# A nanobody against GDP-mannose pyrophosphatase

The target is GDP-mannose pyrophosphatase from Rhodospirillales: MPPSTRRADYRRYRELVTERPDWFVNGPDGIQILLEDADIRAAQRHIAKRNRAIGLPPASASVGVLSEDRYVVALRDAIRFPDGSLGTHNRVIYANPDGVAVLAVTAGRIVLIRIYRHPVRRWMLEIPRGTVEAGHSLEQTVHQEMAEEVGGAISRMVHMGRTTSDTSLCTGRVDLYFAEIDGVGKPQLSEGIGQILLVTPDEFMAMAERREIEDAYALAAFAQARIRGLV

The starting nanobody, numbered sequentially along its chain: QVKLQQSGGGLVQPGGSLRLSCAASESISSKNVMGWYRQAPGNQRELVATIDYGGIAIYADSVKGRFTISRDNAKNTVYLQMNNLEPGDTAVYYCNLAIFPSRDEVENYWGQGTQVTVSS

The predicted pose of the binder on its target:
């Protein structure tokens, strides 16, 4: 596939820096995002020179927005490494980067859902999860996701910490919860859920050992619940 | 202790409408979800709709397009507008308030229930 000649949208990038300063915060160390025009131009020149040596077009070093819709922004930053060297680095920033995933139990059994996942084009065996909308708490989200996906009301909950997804590129992260619920209702087909399964912790472990559970959040939540003595 | 005062309900013909109300006895923090569940004889209690403090609502598939949940945070009250009622909607309807004092706590409050009967 030939390299792209399309330059990153720098004007849009500057708008995002103003609109979302929280996306461009530098800590006291680590890799620094360069935001001054002169610094950005220096990083672009440095990478363009190296890219030309390997046959890539000038646009491959451009800083700015690569793609944007209501769900995600893909962009390329100018950066400075801790040793002072210059570079560029891509990021995929989710409009709603926060989520919850719930290891729910009822009558000693773990709730699993069989859900169709469009990005992987398969039915997956997962624990319930959802996106945290701006301005809404984790707790309200967990309650409504359990009601929506499995029809249960939560009687007890335990926050089990945060898990990050692919930190090499993406900003997504998930807070894991344990929840006791008063029962399960009918699966919501409009959510892509075709089945609700109830399994004991021992059955869960056997399924995980047989690799029937590929959902990293299900595995992480089970591990956390086991460590805490919740299951 | 929070108490939930339900009102509304009753007998209605198929295709008719009813509006349920549920008021909490005291002001509630912004971390809460209010909702409606229903239970017909011989069945498990099932979701009807929930609405969080910020106004995000969810509905069971069986009521989507016919029922609307809303809330008035100043009055600590949740409403359920039920339109185009069917005999399958006959049940006792329970108001629920879930309060989250911390990340690790949930307090559930339930109303006493109100009968909705849709008779042919």
């Amino acid at each position: 596939m030939p390299p792209s000649t399309r330059r990153a949208d720098y004007r849009r990038y500057r708008e995002l820096v103003t609109e979302r300063p929280d996306w461009f915060v530098n800590g006291p160390d680590g890799i620094q995002i360069l935001l001054e025009d002169a610094d950005i131009r220096a990083a672009q020149r440095h990478i363009a020179k190296r890219n030309r040596a390997i046959g890539l077009p000038p646009a491959s070093a451009s800083v700015g927005v690569l793609s944007e819709d209501r769900y995600v922004v893909a962009l390329r930053d100018a950066i400075r490494f801790p040793d002072g060297s210059l570079g560029t680095h891509n990021r995929v920033i989710y409009a709603n980067p926060d989520g919850v995933a719930v290891l729910a139990v009822t009558a000693g059994r773990i709730v699993l859902i069989r859900i169709y996942r469009h990005p992987v084009r398969r039915w997956m065996l997962e624990i319930p999860r959802g996106t945290v909308e701006a301005g809404h708490s984790l707790e309200q989200t967990v309650h409504q996701e359990m009601a929506e996906e499995v029809g249960g009301a939560i009687s007890r909950m335990v926050h089990m910490g945060r898990t990050t997804s692919d930190t090499s590129l993406c900003t997504g992260r998930v807070d894991l919860y344990f929840a006791e619920i008063d029962g399960v209702g009918k699966p919501q087909l409009s959510e892509g859920i075709g089945q609700i399964l109830l399994v004991t912790p021992d059955e869960f472990m056997a399924m995980a050992e047989r690799r029937e559970i590929e959902d990293a959040y299900a595995l992480a939540a089970f591990a956390q619940a086991r460590i805490r003595g919740l299951v | 202790q929070v108490k939930l005062q339900q009102s509304g309900g009753g007998l209605v013909q198929p295709g008719g409408s009813l509006r349920l109300s549920c008021a909490a006895s005291e002001s509630i923090s912004s971390k809460n979800v209010m909702g409606w569940y229903r239970q017909a004889p011989g069945n498990q209690r099932e979701l009807v709709a929930t609405i969080d403090y910020g106004g995000i609502a969810i509905y069971a598939d069986s009521v989507k397009g016919r029922f609307t949940i809303s809330r008035d945070n100043a009055k600590n009250t949740v409403y359920l507008q039920m339109n185009n009622l069917e005999p399958g909607d006959t049940a006792v309807y329970y108001c629920n308030l879930a309060i989250f004092p911390s990340r690790d706590e949930v307090e559930n409050y339930w109303g006493q229930g109100t009968q909705v009967t849709v008779s042919s």

Every structure and binding effect described here is predicted by computation, not measured.

## CDR3 and its neighboring loops

Q: Does the binder's N96Q variant lose predicted affinity for the target?

A: No, predicted affinity is preserved. Binder N96, in CDR3, only grazes target H143, and the longer glutamine does the same. The starting design remains the current lead.

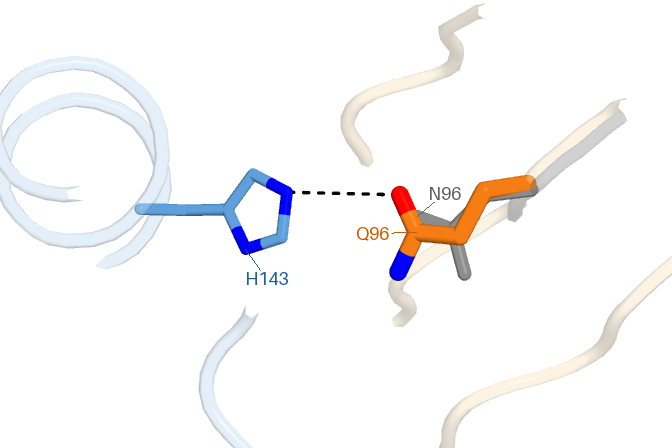
Binder N96Q beside target H143, with the old side chain gray, the new one orange and the target blue. The close-ups each come from a single predicted structure, whose polar contacts are dashed; a bond that most other predictions lack is treated as absent in the text.

Q: Would the binder be expected to bind better or worse after K31L, G54T and V106L?

A: Worse. In the current lead, binder K31 forms a salt bridge with target E139, G54 brushes target H136, and V106 lies against target I154 through M157. Leucine cannot form that salt bridge, but the variant has no reliable pose, and no single replacement can be blamed.

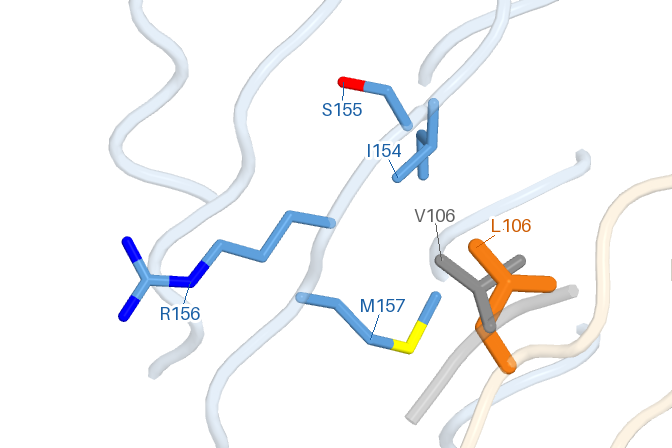
Binder V106L with target I154, S155, R156 and M157.

Q: Is the R103P variant expected to keep, gain or lose binding?

A: It is likely to lose binding. Binder R103 rests against target H159, while the proline's placement is uncertain. Proline removes the long side chain and restricts the backbone, either of which might unsettle CDR3.

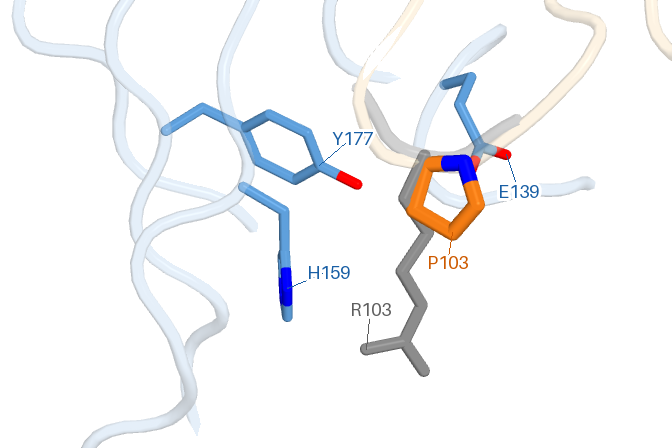
Binder R103P, overlaid on the current lead's pose, near target E139, H159 and Y177.

Q: Is predicted binding preserved in the D104F variant?

A: No, it is predicted to fall sharply. Binder D104 hydrogen-bonds to the backbone of target H159. The variant cannot be placed reliably, but a phenyl ring cannot make that bond, which may explain the loss.

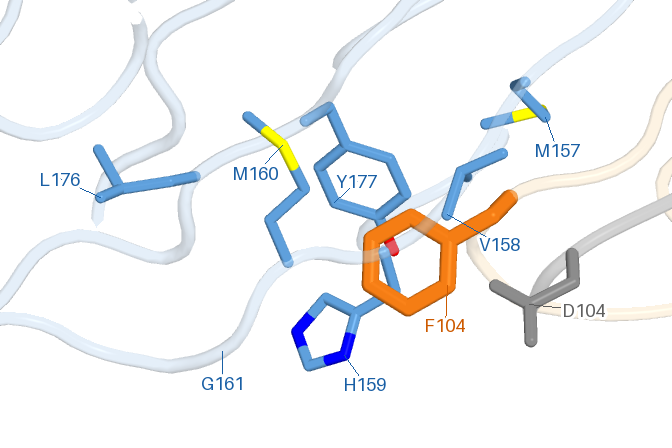
Binder D104F, overlaid on the current lead's pose, near target M157 through G161 and Y177.

## Around the target helix at Q140

Q: Does the variant with I56L, F100Y and E105K lose modelled affinity?

A: Yes, a great deal. In the current lead, binder I56 contacts target E133, H136 and Q144, F100 nestles among target E139, Q140, H143 and M157, and E105 skims target M157. With no dependable pose for the variant, the cause stays open.

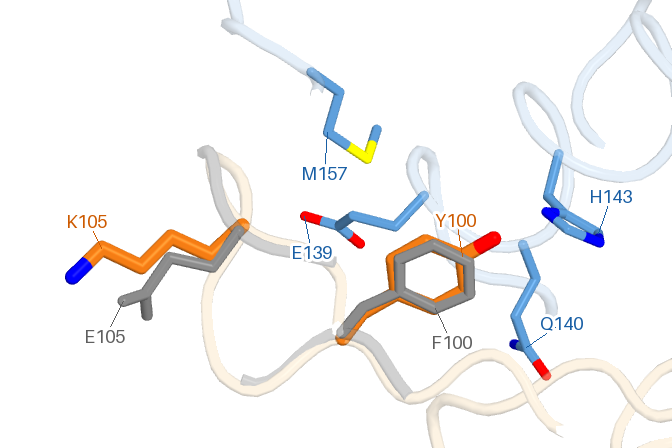
Binder F100Y and E105K, overlaid on the current lead's pose, with target E139, Q140, H143 and M157.

Q: Would the binder bind better or worse after D52S?

A: Far worse, by prediction. Binder D52, in CDR2, hydrogen-bonds to target H136 and sits against target Q140 and Q144. Serine is shorter and uncharged, so it may fail to engage these polar partners, though its contacts are unresolved.

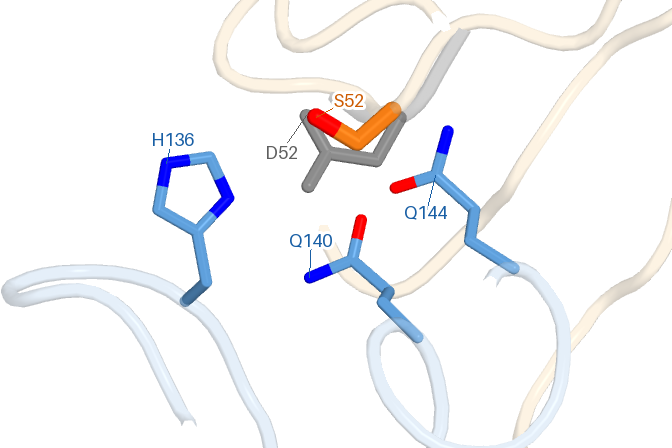
Binder D52S, overlaid on the current lead's pose, with target H136, Q140 and Q144.

Q: Should we expect F100K to keep, gain or lose binding?

A: Expect a large loss. Lysine might seem a good partner for target E139, yet no convincing pose emerges. A flexible, charged chain probably substitutes poorly for the ring that lies against target H143 and M157.

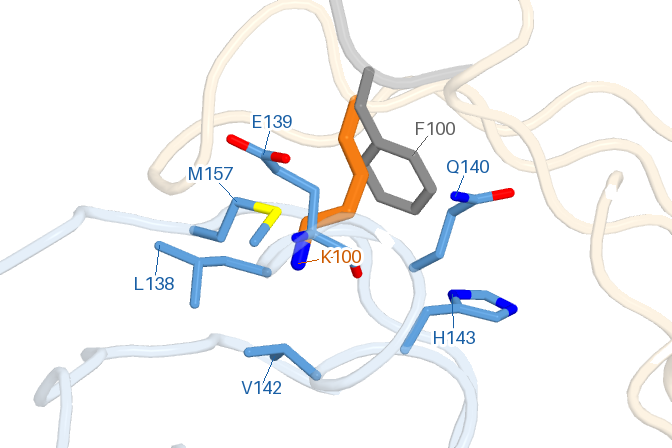
Binder F100K, overlaid on the current lead's pose, near target E139, Q140, H143 and M157.

Q: Is binding preserved in the F100T variant?

A: No, computed binding is greatly reduced, again without a trustworthy pose. Threonine is small and polar, and probably cannot span the target surface from E139 to M157. Together with the lysine result, this suggests the site favors a broad hydrophobic side chain.

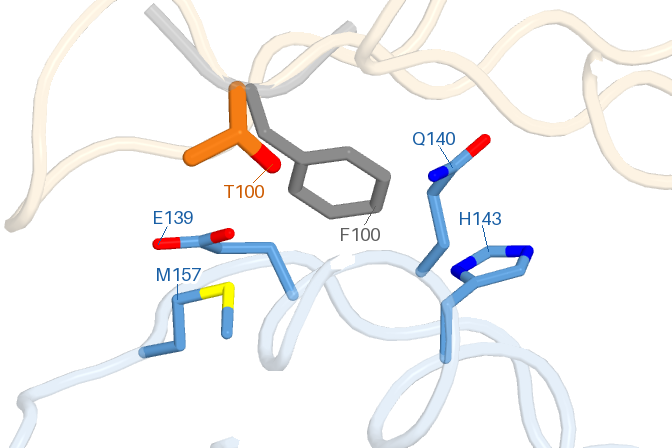
Binder F100T, overlaid on the current lead's pose, with target E139, Q140, H143 and M157.

## The target strand and the adjacent helix

Q: Does the V106Y variant lose affinity?

A: No, predicted affinity is about the same. Tyrosine keeps valine's contacts with target I154, S155 and M157, drops R156 and adds a hydrogen bond to the I154 backbone. Elsewhere, binder Q44 reaches target G183 and V184, while binder K31 loses its salt bridge and T50 its bond to target Q144. These changes may cancel out, and the starting design is still the current lead.

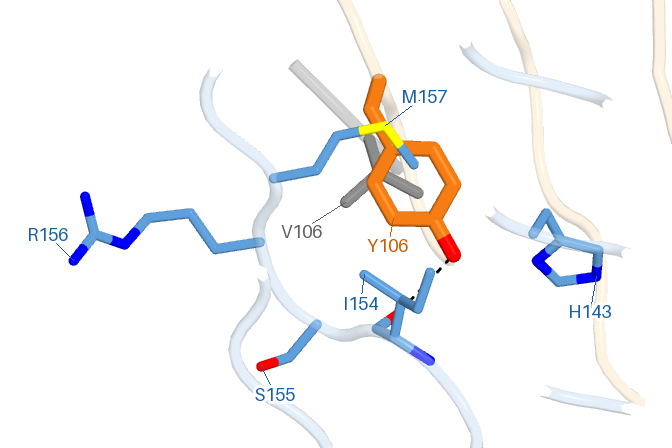
Binder V106Y with target H143 and I154 through M157.

Q: Would binding be better or worse after D52F, I58T and R103E?

A: Worse, according to the prediction. Phenylalanine cannot reproduce binder D52's bond to target H136. Threonine offers less nonpolar surface where binder I58 meets target Q144, A147 and E148, and R103E reverses a charge beside target H159. Any of these could matter, and the variant's pose is too uncertain to say which.

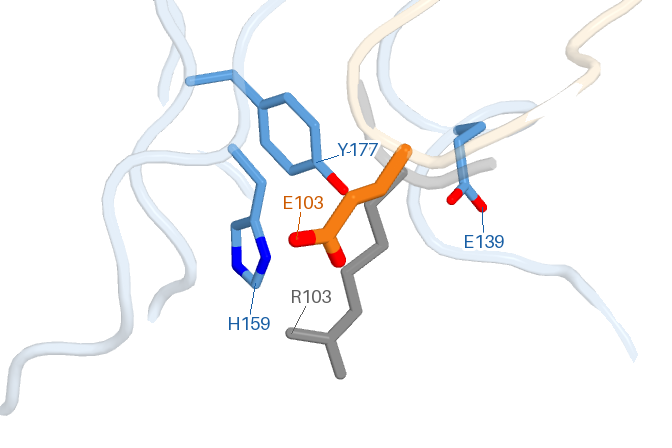
Binder R103E with target E139, H159 and Y177.

Q: Is the variant with I56Y, A98I and S102N expected to keep, gain or lose binding?

A: It is likely to gain binding, and it becomes the current lead. Binder position 56 leaves target E133 and H136, with tyrosine lying against Q144 and hydrogen-bonding to E148. The larger binder I98 meets target A153 instead of H143, while position 102 stays peripheral.

Binder T50 also gains a bond to target H143, though binder R45 loses its salt bridge with target D182. The new polar and nonpolar contacts plausibly help, but the credit belongs to the three replacements as a set.

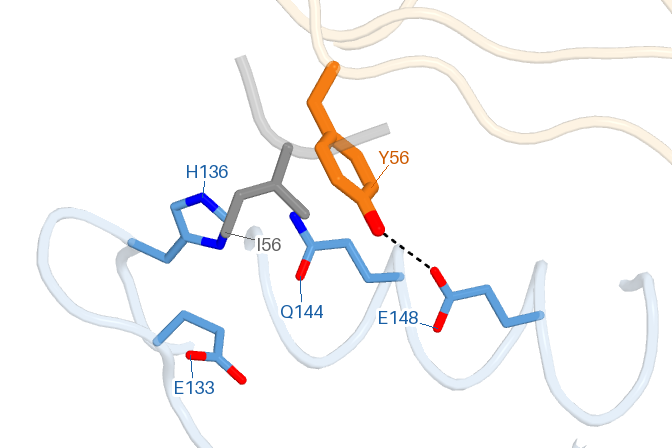
Binder I56Y with target E133, H136, Q144 and E148.

Q: Is binding preserved when D52E is added to this lead?

A: It is predicted to be preserved and greatly improved. In this background, binder D52 hydrogen-bonds only to target Q140. Glutamate bonds to both Q140 and Q144 and fits against them and H143, suggesting that the same charge on a longer arm suits this helix.

The binder's framework also gains links: Y37 to the backbone of target G152, R45 backbone to backbone with target V184, and E46 by a salt bridge to target K186. D52E joins the current lead.

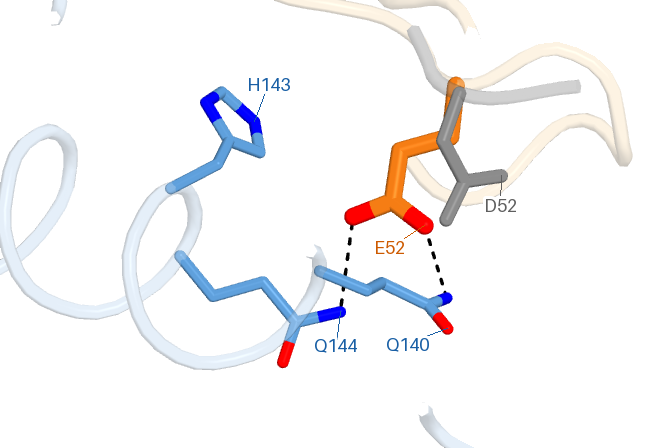
Binder D52E with target Q140, H143 and Q144.

## The base of CDR3 and its surroundings

Q: Does the N96F variant lose affinity?

A: Yes, the predicted loss is large. Binder N96 now has only glancing contact with target A153, and the variant has no clear pose, so contacts do not explain the result. Since glutamine is tolerated in the starting design, the ring's bulk or lack of polarity may be responsible.

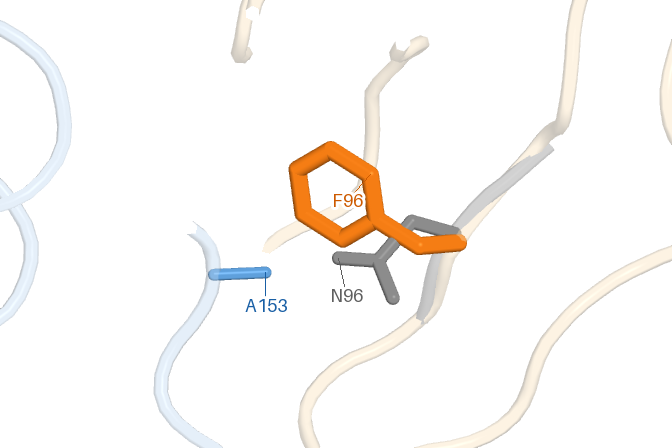
Binder N96F, overlaid on the current lead's pose, beside target A153.

Q: Would the binder bind better or worse after V33S, Y59R and I98L?

A: Far worse, as modelled. Binder S33 keeps valine's contact with target H143 and adds a hydrogen bond, L98 shifts from target A153 to H143, and position 59 loses its faint contact with target Q188. Meanwhile, binder T50 loses its bond to H143, and E52 its close fit against target Q140 and H143. Rearrangement around this histidine may cost more than the new bond provides.

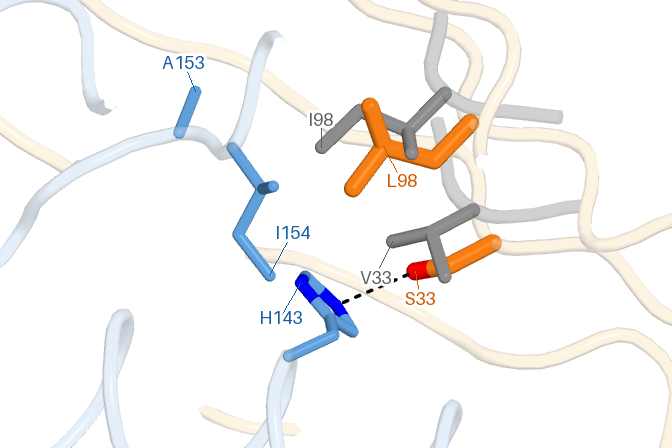
Binder I98L and V33S with target H143, A153 and I154.

Q: Should V33I, Y59N and N108S together keep, gain or lose binding?

A: They are expected to lose binding, so the current lead stands. Binder position 33 still touches target H143, and 108 still bonds to the target I154 backbone but gives up S155. Position 59 again slips away from target Q188. Binder Y37 loses its bond to target G152, and E52 again loses packing with target Q140 and H143, so the damage may be partly indirect.

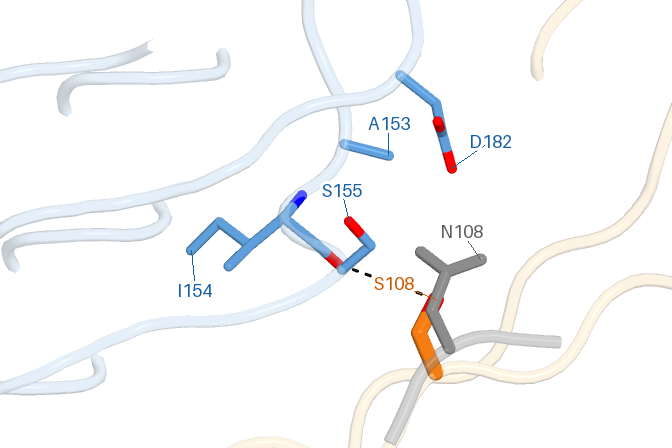
Binder N108S with target A153, I154, S155 and D182.

## The whole interface

The best design carries D52E, I56Y, A98I and S102N. It is predicted to bind far better than the start, with moderate confidence in the modelled interface.

Its sequence is: QVKLQQSGGGLVQPGGSLRLSCAASESISSKNVMGWYRQAPGNQRELVATIEYGGYAIYADSVKGRFTISRDNAKNTVYLQMNNLEPGDTAVYYCNLIIFPNRDEVENYWGQGTQVTVSS

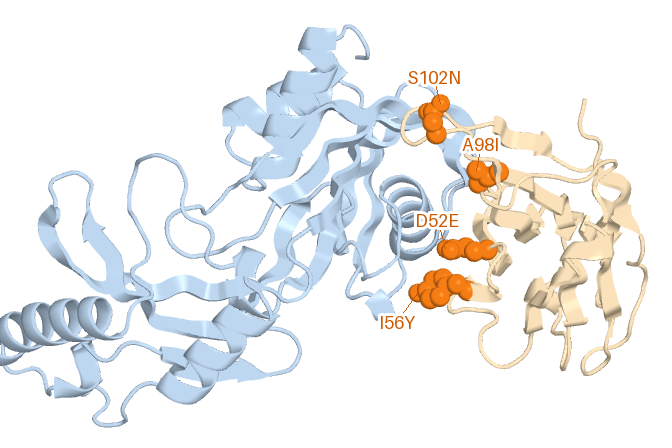
The final complex, with the target pale blue, the binder pale orange and the side chains changed by D52E, I56Y, A98I and S102N as orange spheres.

Along the target helix, the predictions most clearly favor glutamate at binder position 52, reaching target Q140 and Q144, and phenylalanine at 100, covering target H143 and nearby M157. Binder T50 adds a hydrogen bond to H143, and K31 a positive charge opposite target E139. Binder Y56 and I98 are favored as part of a set with N102, although in the final model Y56 keeps only its contact with target Q144.

Along the target strand from A153 to M157, the favored design offers nonpolar surface from binder Y37, I98, V106 and W110, plus a hydrogen bond from N108. In the starting design, tyrosine is tolerated at 106 and glutamine at 96.

The predictions argue against serine at binder position 52, lysine or threonine at 100, proline at 103, and phenylalanine at 96 or 104. They also disfavor the combinations that loosen binder E52's fit against the target helix, even when a new hydrogen bond appears nearby.